The target was a restriction endonuclease type IV Mrr domain-containing protein from a Thermoprotei archaeon.

Target sequence: MKNLVVDLVAQELLKRGLSVERSKSISGVSGVEHVFDVVGVKDGEVVLAVDCLEGLADQTSIVSLWLKLFDTEISKYVLVVAGEISSEAERMIEEFEIKVLSFSADDVDGFSRSFEELLEVL

Starting nanobody, numbered sequentially along the chain: QVQLVESGGGLVQTGGSLRLSCAASGRTSSIKVVGWFRQAPGKEREFVSSIKLKIVMRFYANSVKGRFTISRDNAKNTVYLQMNSLKAEDTAVYYCAASTESPRRGAGPDDYDYWGQGTQVTVSS

Predicted starting complex, target first:
């Protein structure tokens, strides 16, 4: 599931003229290294980062993600959830203003449209 | 093809809370957006809140921001509207609406294909 999502994201970023790097390590201001599943790069700069989470996105997952984004200062970010999102996590996603895309394997054809729609509001 | 049933309306004092539910049945997998609208007597139906299900985004009318929260339970095919700090001007019939298309612009009533029958919310002092 995660590999499929990462491949789909990479295809979308390439279509938009970005270079793609997978499992990209970015140092936070704390000195901690953080890994993003996919990043889009333009002119040597990361312009978009994307992670895929399989299974349940819960409160702990969203807090951890928020801390990663805060430490790396990444401002353009998408979380793709291939699975369920708890009610608590949905509240935190809204509070932290994290852009989330819900992925289902039975709607692969719709992924490109959904990803495009989400990018328009980043 | 899609049926929507609202519940949770009623009478509540100013400052109180209510939670509305919108249960969807039928071909629910095709639903991309669910919205809440309200209509007070003599007024047009106005947007309250919506949730885009695929991109997991929520929208609120300015008059309800900070007081209302839209959420969902995919296992129950249900969308909720938690209404806190209710005011007399929130008195209206609340409608749940759904669309199988994700509108690129506008979130008016014409963008929604399916409608519930409405549930009355009355806020008294």

Every structure and every effect on binding described here came from computation, not from experiment.

G108S, in the binder's CDR3, decreased predicted affinity. G108 had made no steady contact with the target, and the mutant could not be placed on it with confidence. The contacts did not explain this, though glycine can adopt backbone shapes that are less accessible to serine.

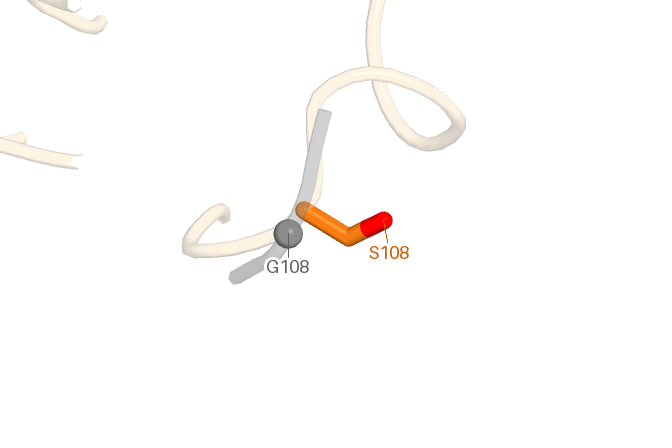
G108S, with the old side chain in gray and the new in orange; target residues, blue in these close-ups, are too distant to appear. Only one of the repeated predictions is pictured each time, with dashes for its possible hydrogen bonds; the discussion ignores those that don't recur across predictions.

Predicted affinity decreased with E101D/S102T, also in CDR3. The binder's S102 had hydrogen-bonded to target E117, while its E101 had no regular partner. Threonine keeps the hydroxyl but adds a methyl group that may have disturbed its aim. With no reliable pose for the mutant, and both swaps made together, the cause remained open.

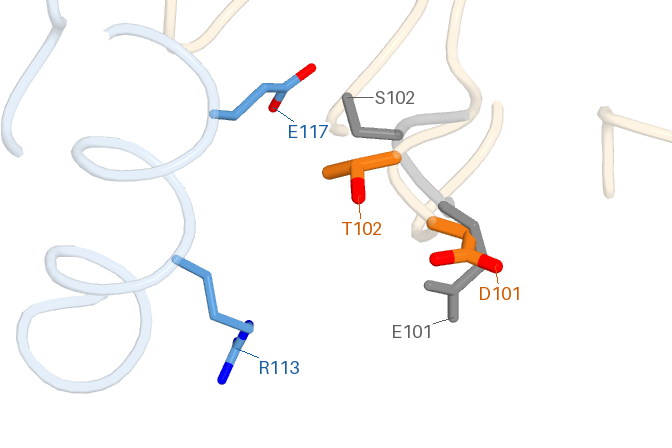
E101D/S102T, with target R113 and E117.

I55K, in CDR2, lowered predicted affinity. The binder's I55 had packed against S114, E117 and L118 on a target helix, and the lysine mutant had no dependable binding pose. Although E117 offered an opposite charge, the site probably suited a nonpolar side chain that could cover L118.

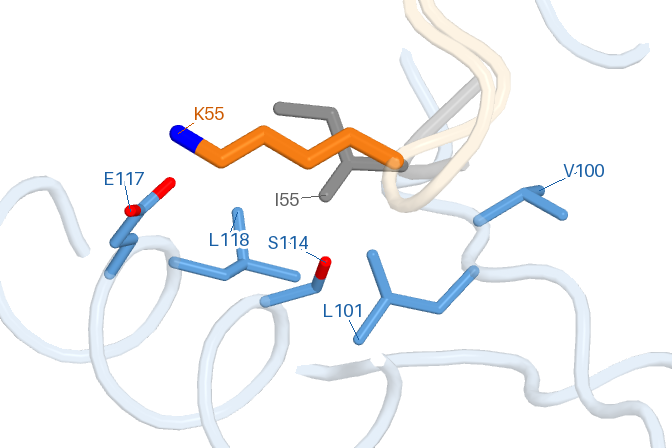
I55K, with target V100, L101, S114, E117 and L118.

The conservative CDR2 swap K52R also decreased predicted affinity. The binder's K52 had lain against target E117 and formed a salt bridge with it. Arginine preserved the charge, yet the mutant's placement became uncertain, suggesting that its broad, flat tip fitted less well than lysine's small amino group.

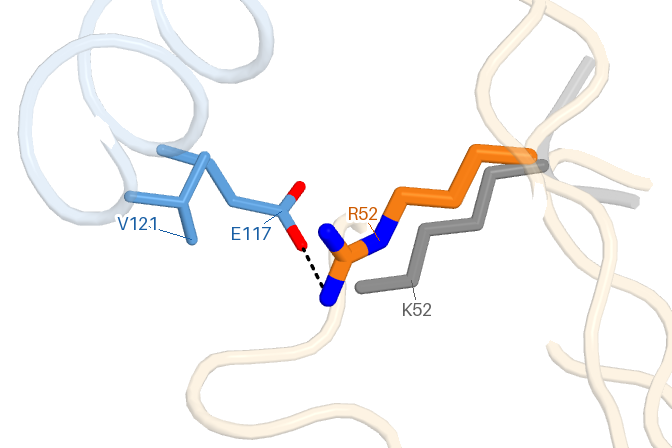
K52R, with target E117 and V121.

For I55F/V56L, predicted affinity went down. The binder's I55 had rested on the helix carrying target L118, and its V56 on target V100 in a strand. Both swaps kept the hydrophobic character while adding bulk, and no convincing pose emerged. Crowding at either position was a plausible cause.

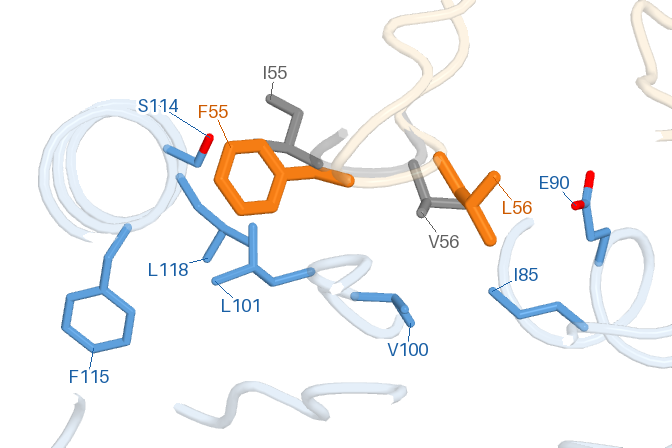
I55F/V56L laid onto the earlier design's pose, with target I85, E90, V100, L101, S114, F115 and L118.

L53Y/P103A brought a decrease in predicted affinity. The binder's L53, in CDR2, had only grazed target S102, and its P103, in CDR3, had only grazed target E117. Such faint contacts did not explain why the mutant lacked a reliable pose. A larger ring or the loss of proline's rigidity may have altered a loop.

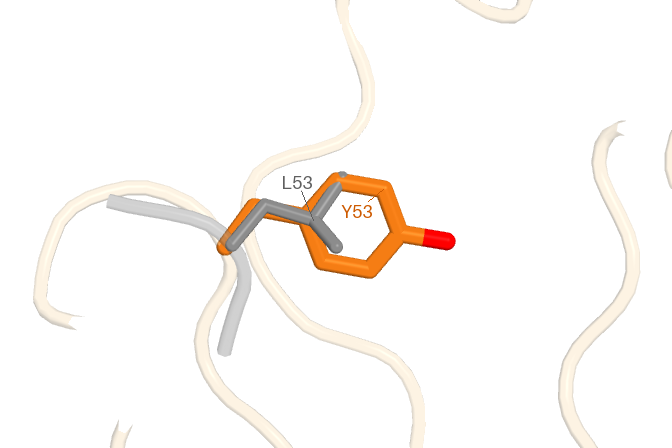
L53Y, with no target residue near enough to be drawn.

Predicted affinity fell with I55A/M57S. These swaps shortened CDR2 side chains that had covered nonpolar target surface, I55 at L118 and M57 at V121, and the mutant could not be positioned with confidence. Lost hydrophobic packing was the likely reason, although the swaps were not separated. The starting design remained the running best.

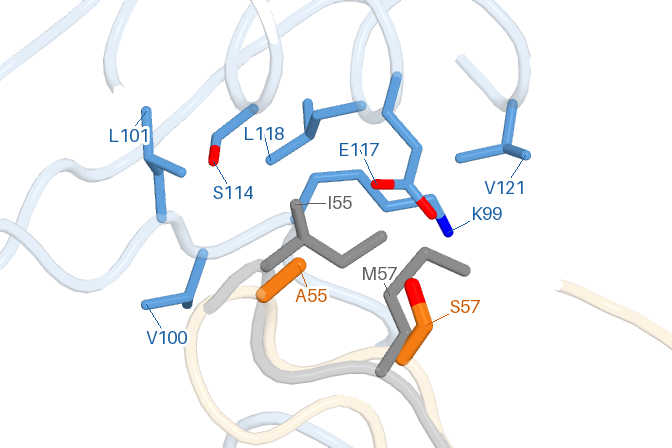
I55A/M57S laid onto the earlier design's pose, with target K99, V100, L101, S114, E117, L118 and V121.

K32Y/I51L increased predicted affinity and became the running best. In CDR1, the binder's K32 had placed a positive charge close to target R113. Tyrosine removed that pairing of like charges, packed against target S114 and E117, and hydrogen-bonded to E117. Position 51, in CDR2, had no steady target contact with either side chain. The contacts therefore pointed to the tyrosine, but this mutant did not isolate it.

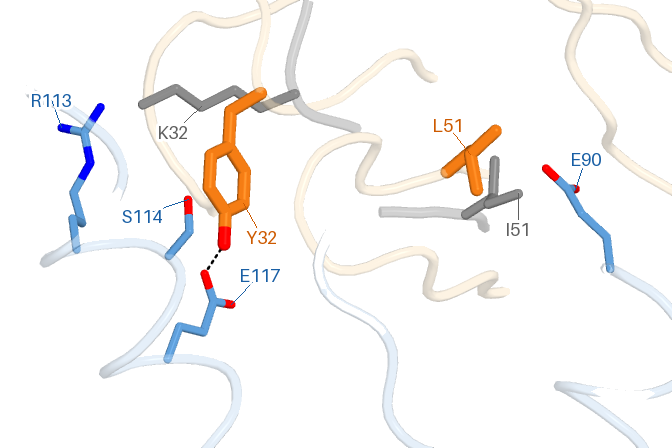
K32Y/I51L, with target E90, R113, S114 and E117.

Y32N decreased predicted affinity relative to that new running best. The binder's N32 kept no lasting contact with the target, giving up the packing on S114 and E117 and the hydrogen bond to E117. Since asparagine is also uncharged, the result suggested that tyrosine offered more than relief from repulsion: it had the reach and surface to meet the helix.

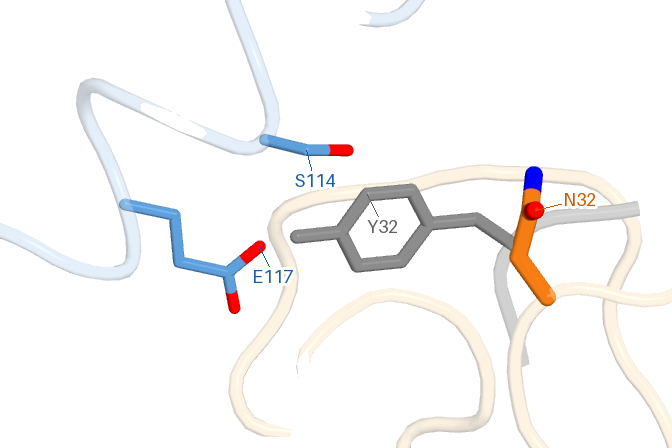
Y32N, with target S114 and E117.

With R58Y, in CDR2, predicted affinity increased, and the swap was carried forward. The binder's R58 had formed a salt bridge with target E90. Y58 hydrogen-bonded to the same glutamate and packed against target E94, while a backbone hydrogen bond appeared between framework I70 and target R91. Although this patch was acidic, a ring with a hydroxyl apparently served it better than a positive charge, perhaps by letting the neighboring framework settle against the helix.

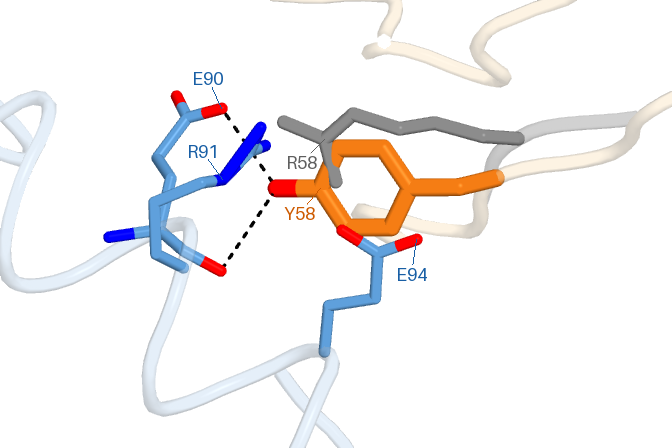
R58Y, with target E90, R91 and E94.

L51I/G108S raised predicted affinity and gave the next running best. The binder's restored I51 lightly touched target E90, which L51 had not steadily done, and position 108 still had no regular partner. Elsewhere, binder Y58 gained packing on E90, while binder Y32 lost its hydrogen bond and packing with target E117. A small shift in how the nanobody sat could account for this trade. G108S alone had been unfavorable in the starting design, so either the return to isoleucine outweighed it or its effect depended on the surrounding sequence.

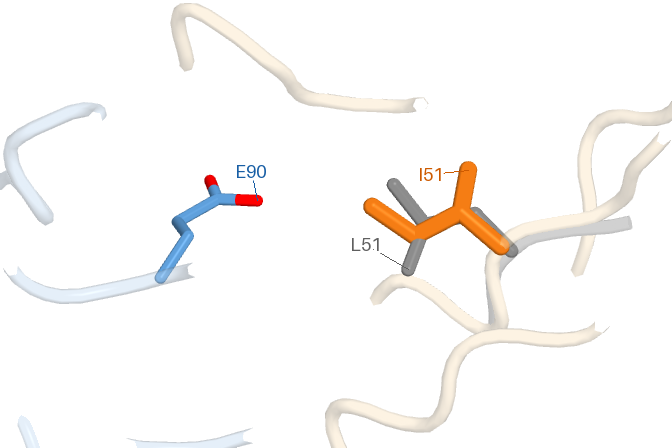
L51I, with target E90.

K54H/I55K caused a large decrease in predicted affinity and left no trustworthy pose. The binder's K54 had formed a salt bridge with target D107 and a backbone-to-backbone hydrogen bond with target S102. Histidine, shorter and mostly neutral, would be a poor substitute in the salt bridge. However, I55K again put a charge where isoleucine had packed on target L118, and had already been unfavorable alone, so the histidine's share was unknown.

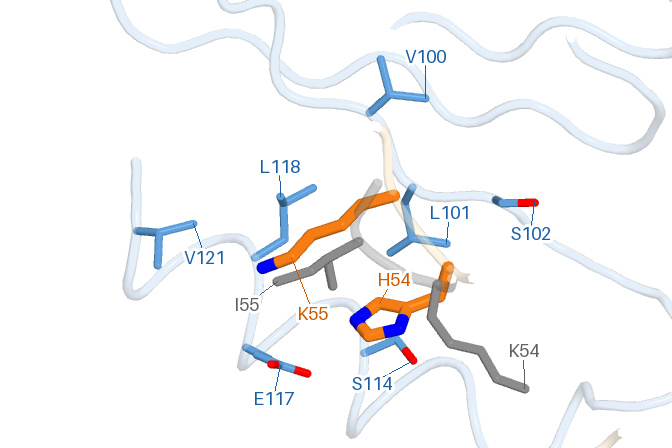
K54H/I55K laid onto the earlier design's pose, with target V100, L101, S102, S114, E117, L118 and V121.

Predicted affinity decreased sharply with the reversion Y58R. The binder's arginine recovered its salt bridge with target E90, but lost the packing that tyrosine had made on E90 and E94. Tyrosine had now outperformed arginine in two sequence backgrounds, supporting the inference that covering these glutamates mattered more than matching their charge.

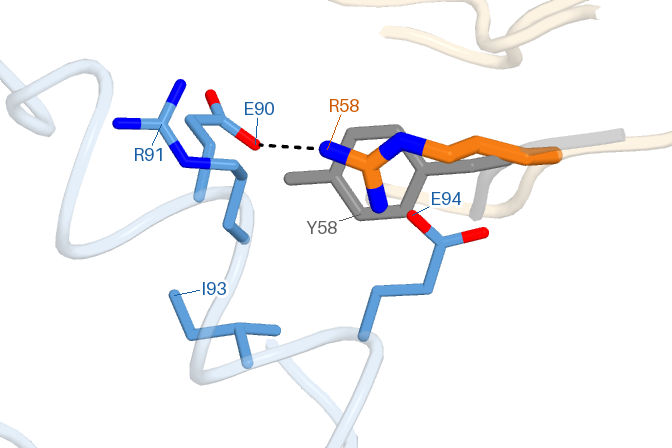
Y58R, with target E90, R91, I93 and E94.

Y58L/S102R likewise cut predicted affinity steeply, and the mutant had no well-defined pose. Leucine lacked the hydroxyl with which binder Y58 had bonded to target E90. In CDR3, arginine replaced the small serine that had bonded to target E117, bringing bulk and positive charge into the neighborhood of target R113. Either swap could have been responsible.

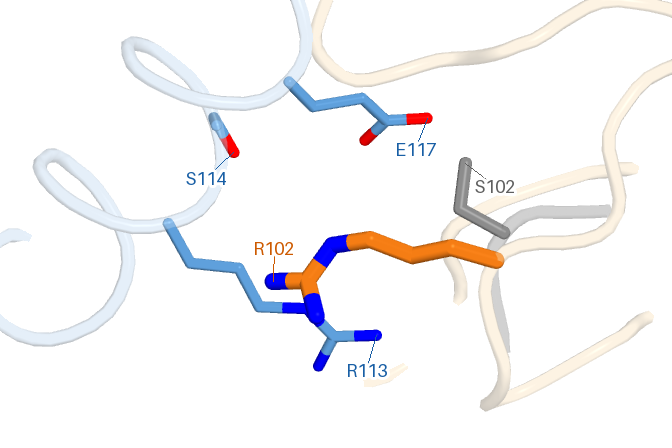
S102R laid onto the earlier design's pose, with target R113, S114 and E117.

K52T produced a large drop in predicted affinity. The binder's salt bridge with target E117 disappeared, and threonine found no steady contact in its place. Binder Y32 also lost the packing it had by then made on target R113, and binder I55 came away from target S114. A new backbone hydrogen bond between binder V56 and target V100 did not compensate. Taken with K52R, this suggested that the position needed both lysine's charge and its long, slim shape.

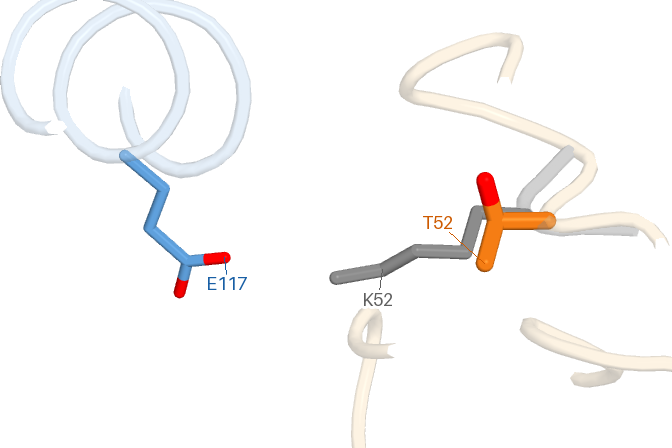
K52T, with target E117.

Predicted affinity increased with S29F, in CDR1, which joined the running best. The binder's S29 had just brushed target D107, and F29 brushed both D106 and D107 in the same target loop. The swap was made alone, but these marginal contacts did little to explain the gain. The ring may have influenced the shape of CDR1.

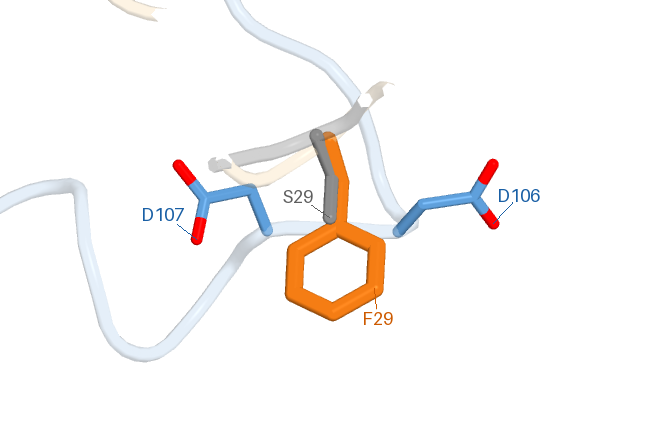
S29F, with target D106 and D107.

L53T/T100E decreased predicted affinity and was not kept. Binder position 53 touched target S102 only lightly with either side chain. In CDR3, T100 had been in faint contact with target R113, but E100 formed no steady interaction despite the opposite charge. Framework N74 also lost its hydrogen bond to the backbone of target G83. That loss may have contributed, but could not be assigned to either swap.

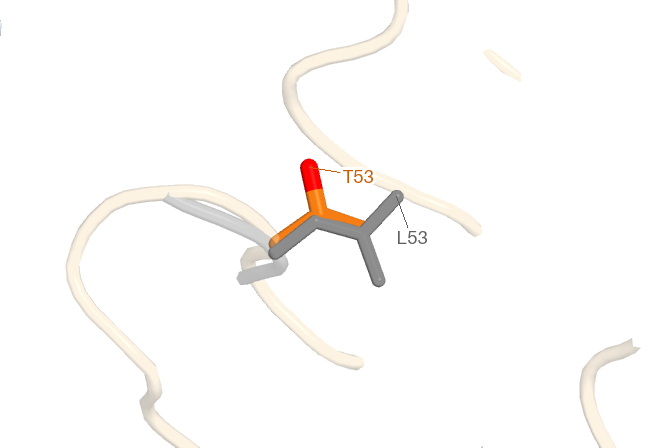
L53T, with no target residue close enough to be shown.

The best design overall carried S29F/K32Y/R58Y/G108S, with position 51 back at isoleucine. Its predicted affinity was far higher than that of the starting nanobody, and its interface was modelled with confidence.

Final sequence: QVQLVESGGGLVQTGGSLRLSCAASGRTFSIYVVGWFRQAPGKEREFVSSIKLKIVMYFYANSVKGRFTISRDNAKNTVYLQMNSLKAEDTAVYYCAASTESPRRGASPDDYDYWGQGTQVTVSS

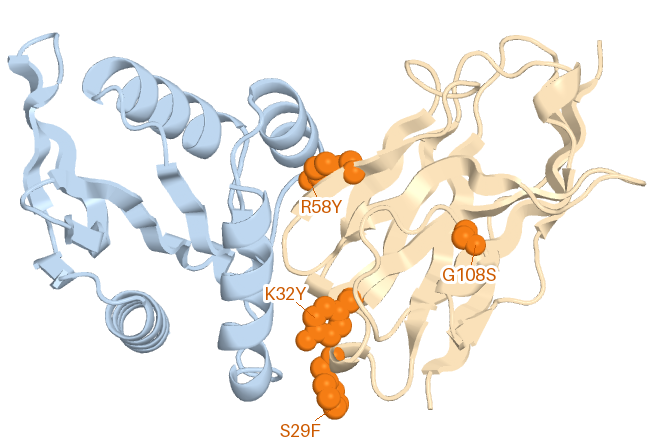
The final complex, with the target in pale blue, the binder in pale orange and the side chains that differ from the start as orange spheres.

The predictions favored a binder that engaged this target chiefly through CDR2 and the nearby framework. Along the target helix running through R113 and L118, they favored an aromatic ring at binder position 32 against R113, lysine at 52 paired with E117, isoleucine at 55 on S114, E117 and L118, and a small serine at 102 bonded to E117. Beside these, binder V56 packed on target V100, and binder K54 held target D107 and the backbone of target S102. Positions 54, 56 and 102 were changed only in pairs, so their preferences were less certain.

At target E90 and E94, the predictions favored tyrosine at binder position 58, combining packing with a hydrogen bond. The framework around it was never varied but supplied much of the modelled interface: T69 and I70 met target R91, R72 paired with target E90, and N74 and A75 bonded to the target's G83 and E84 loop. Binder D73 remained near the like charge of target E84, an untested opening for improvement. Phenylalanine at binder position 29 was also favored, for unclear reasons.

The predictions argued against asparagine at binder position 32, replacing K52 with arginine or threonine, putting a charge at 55 and returning to arginine at 58. Paired swaps also cautioned against enlarging or trimming the hydrophobic stretch from binder I55 to M57. Across this largely acidic surface, they favored preserving the existing lysine salt bridges and adding well-fitted aromatic side chains over introducing more positive charge.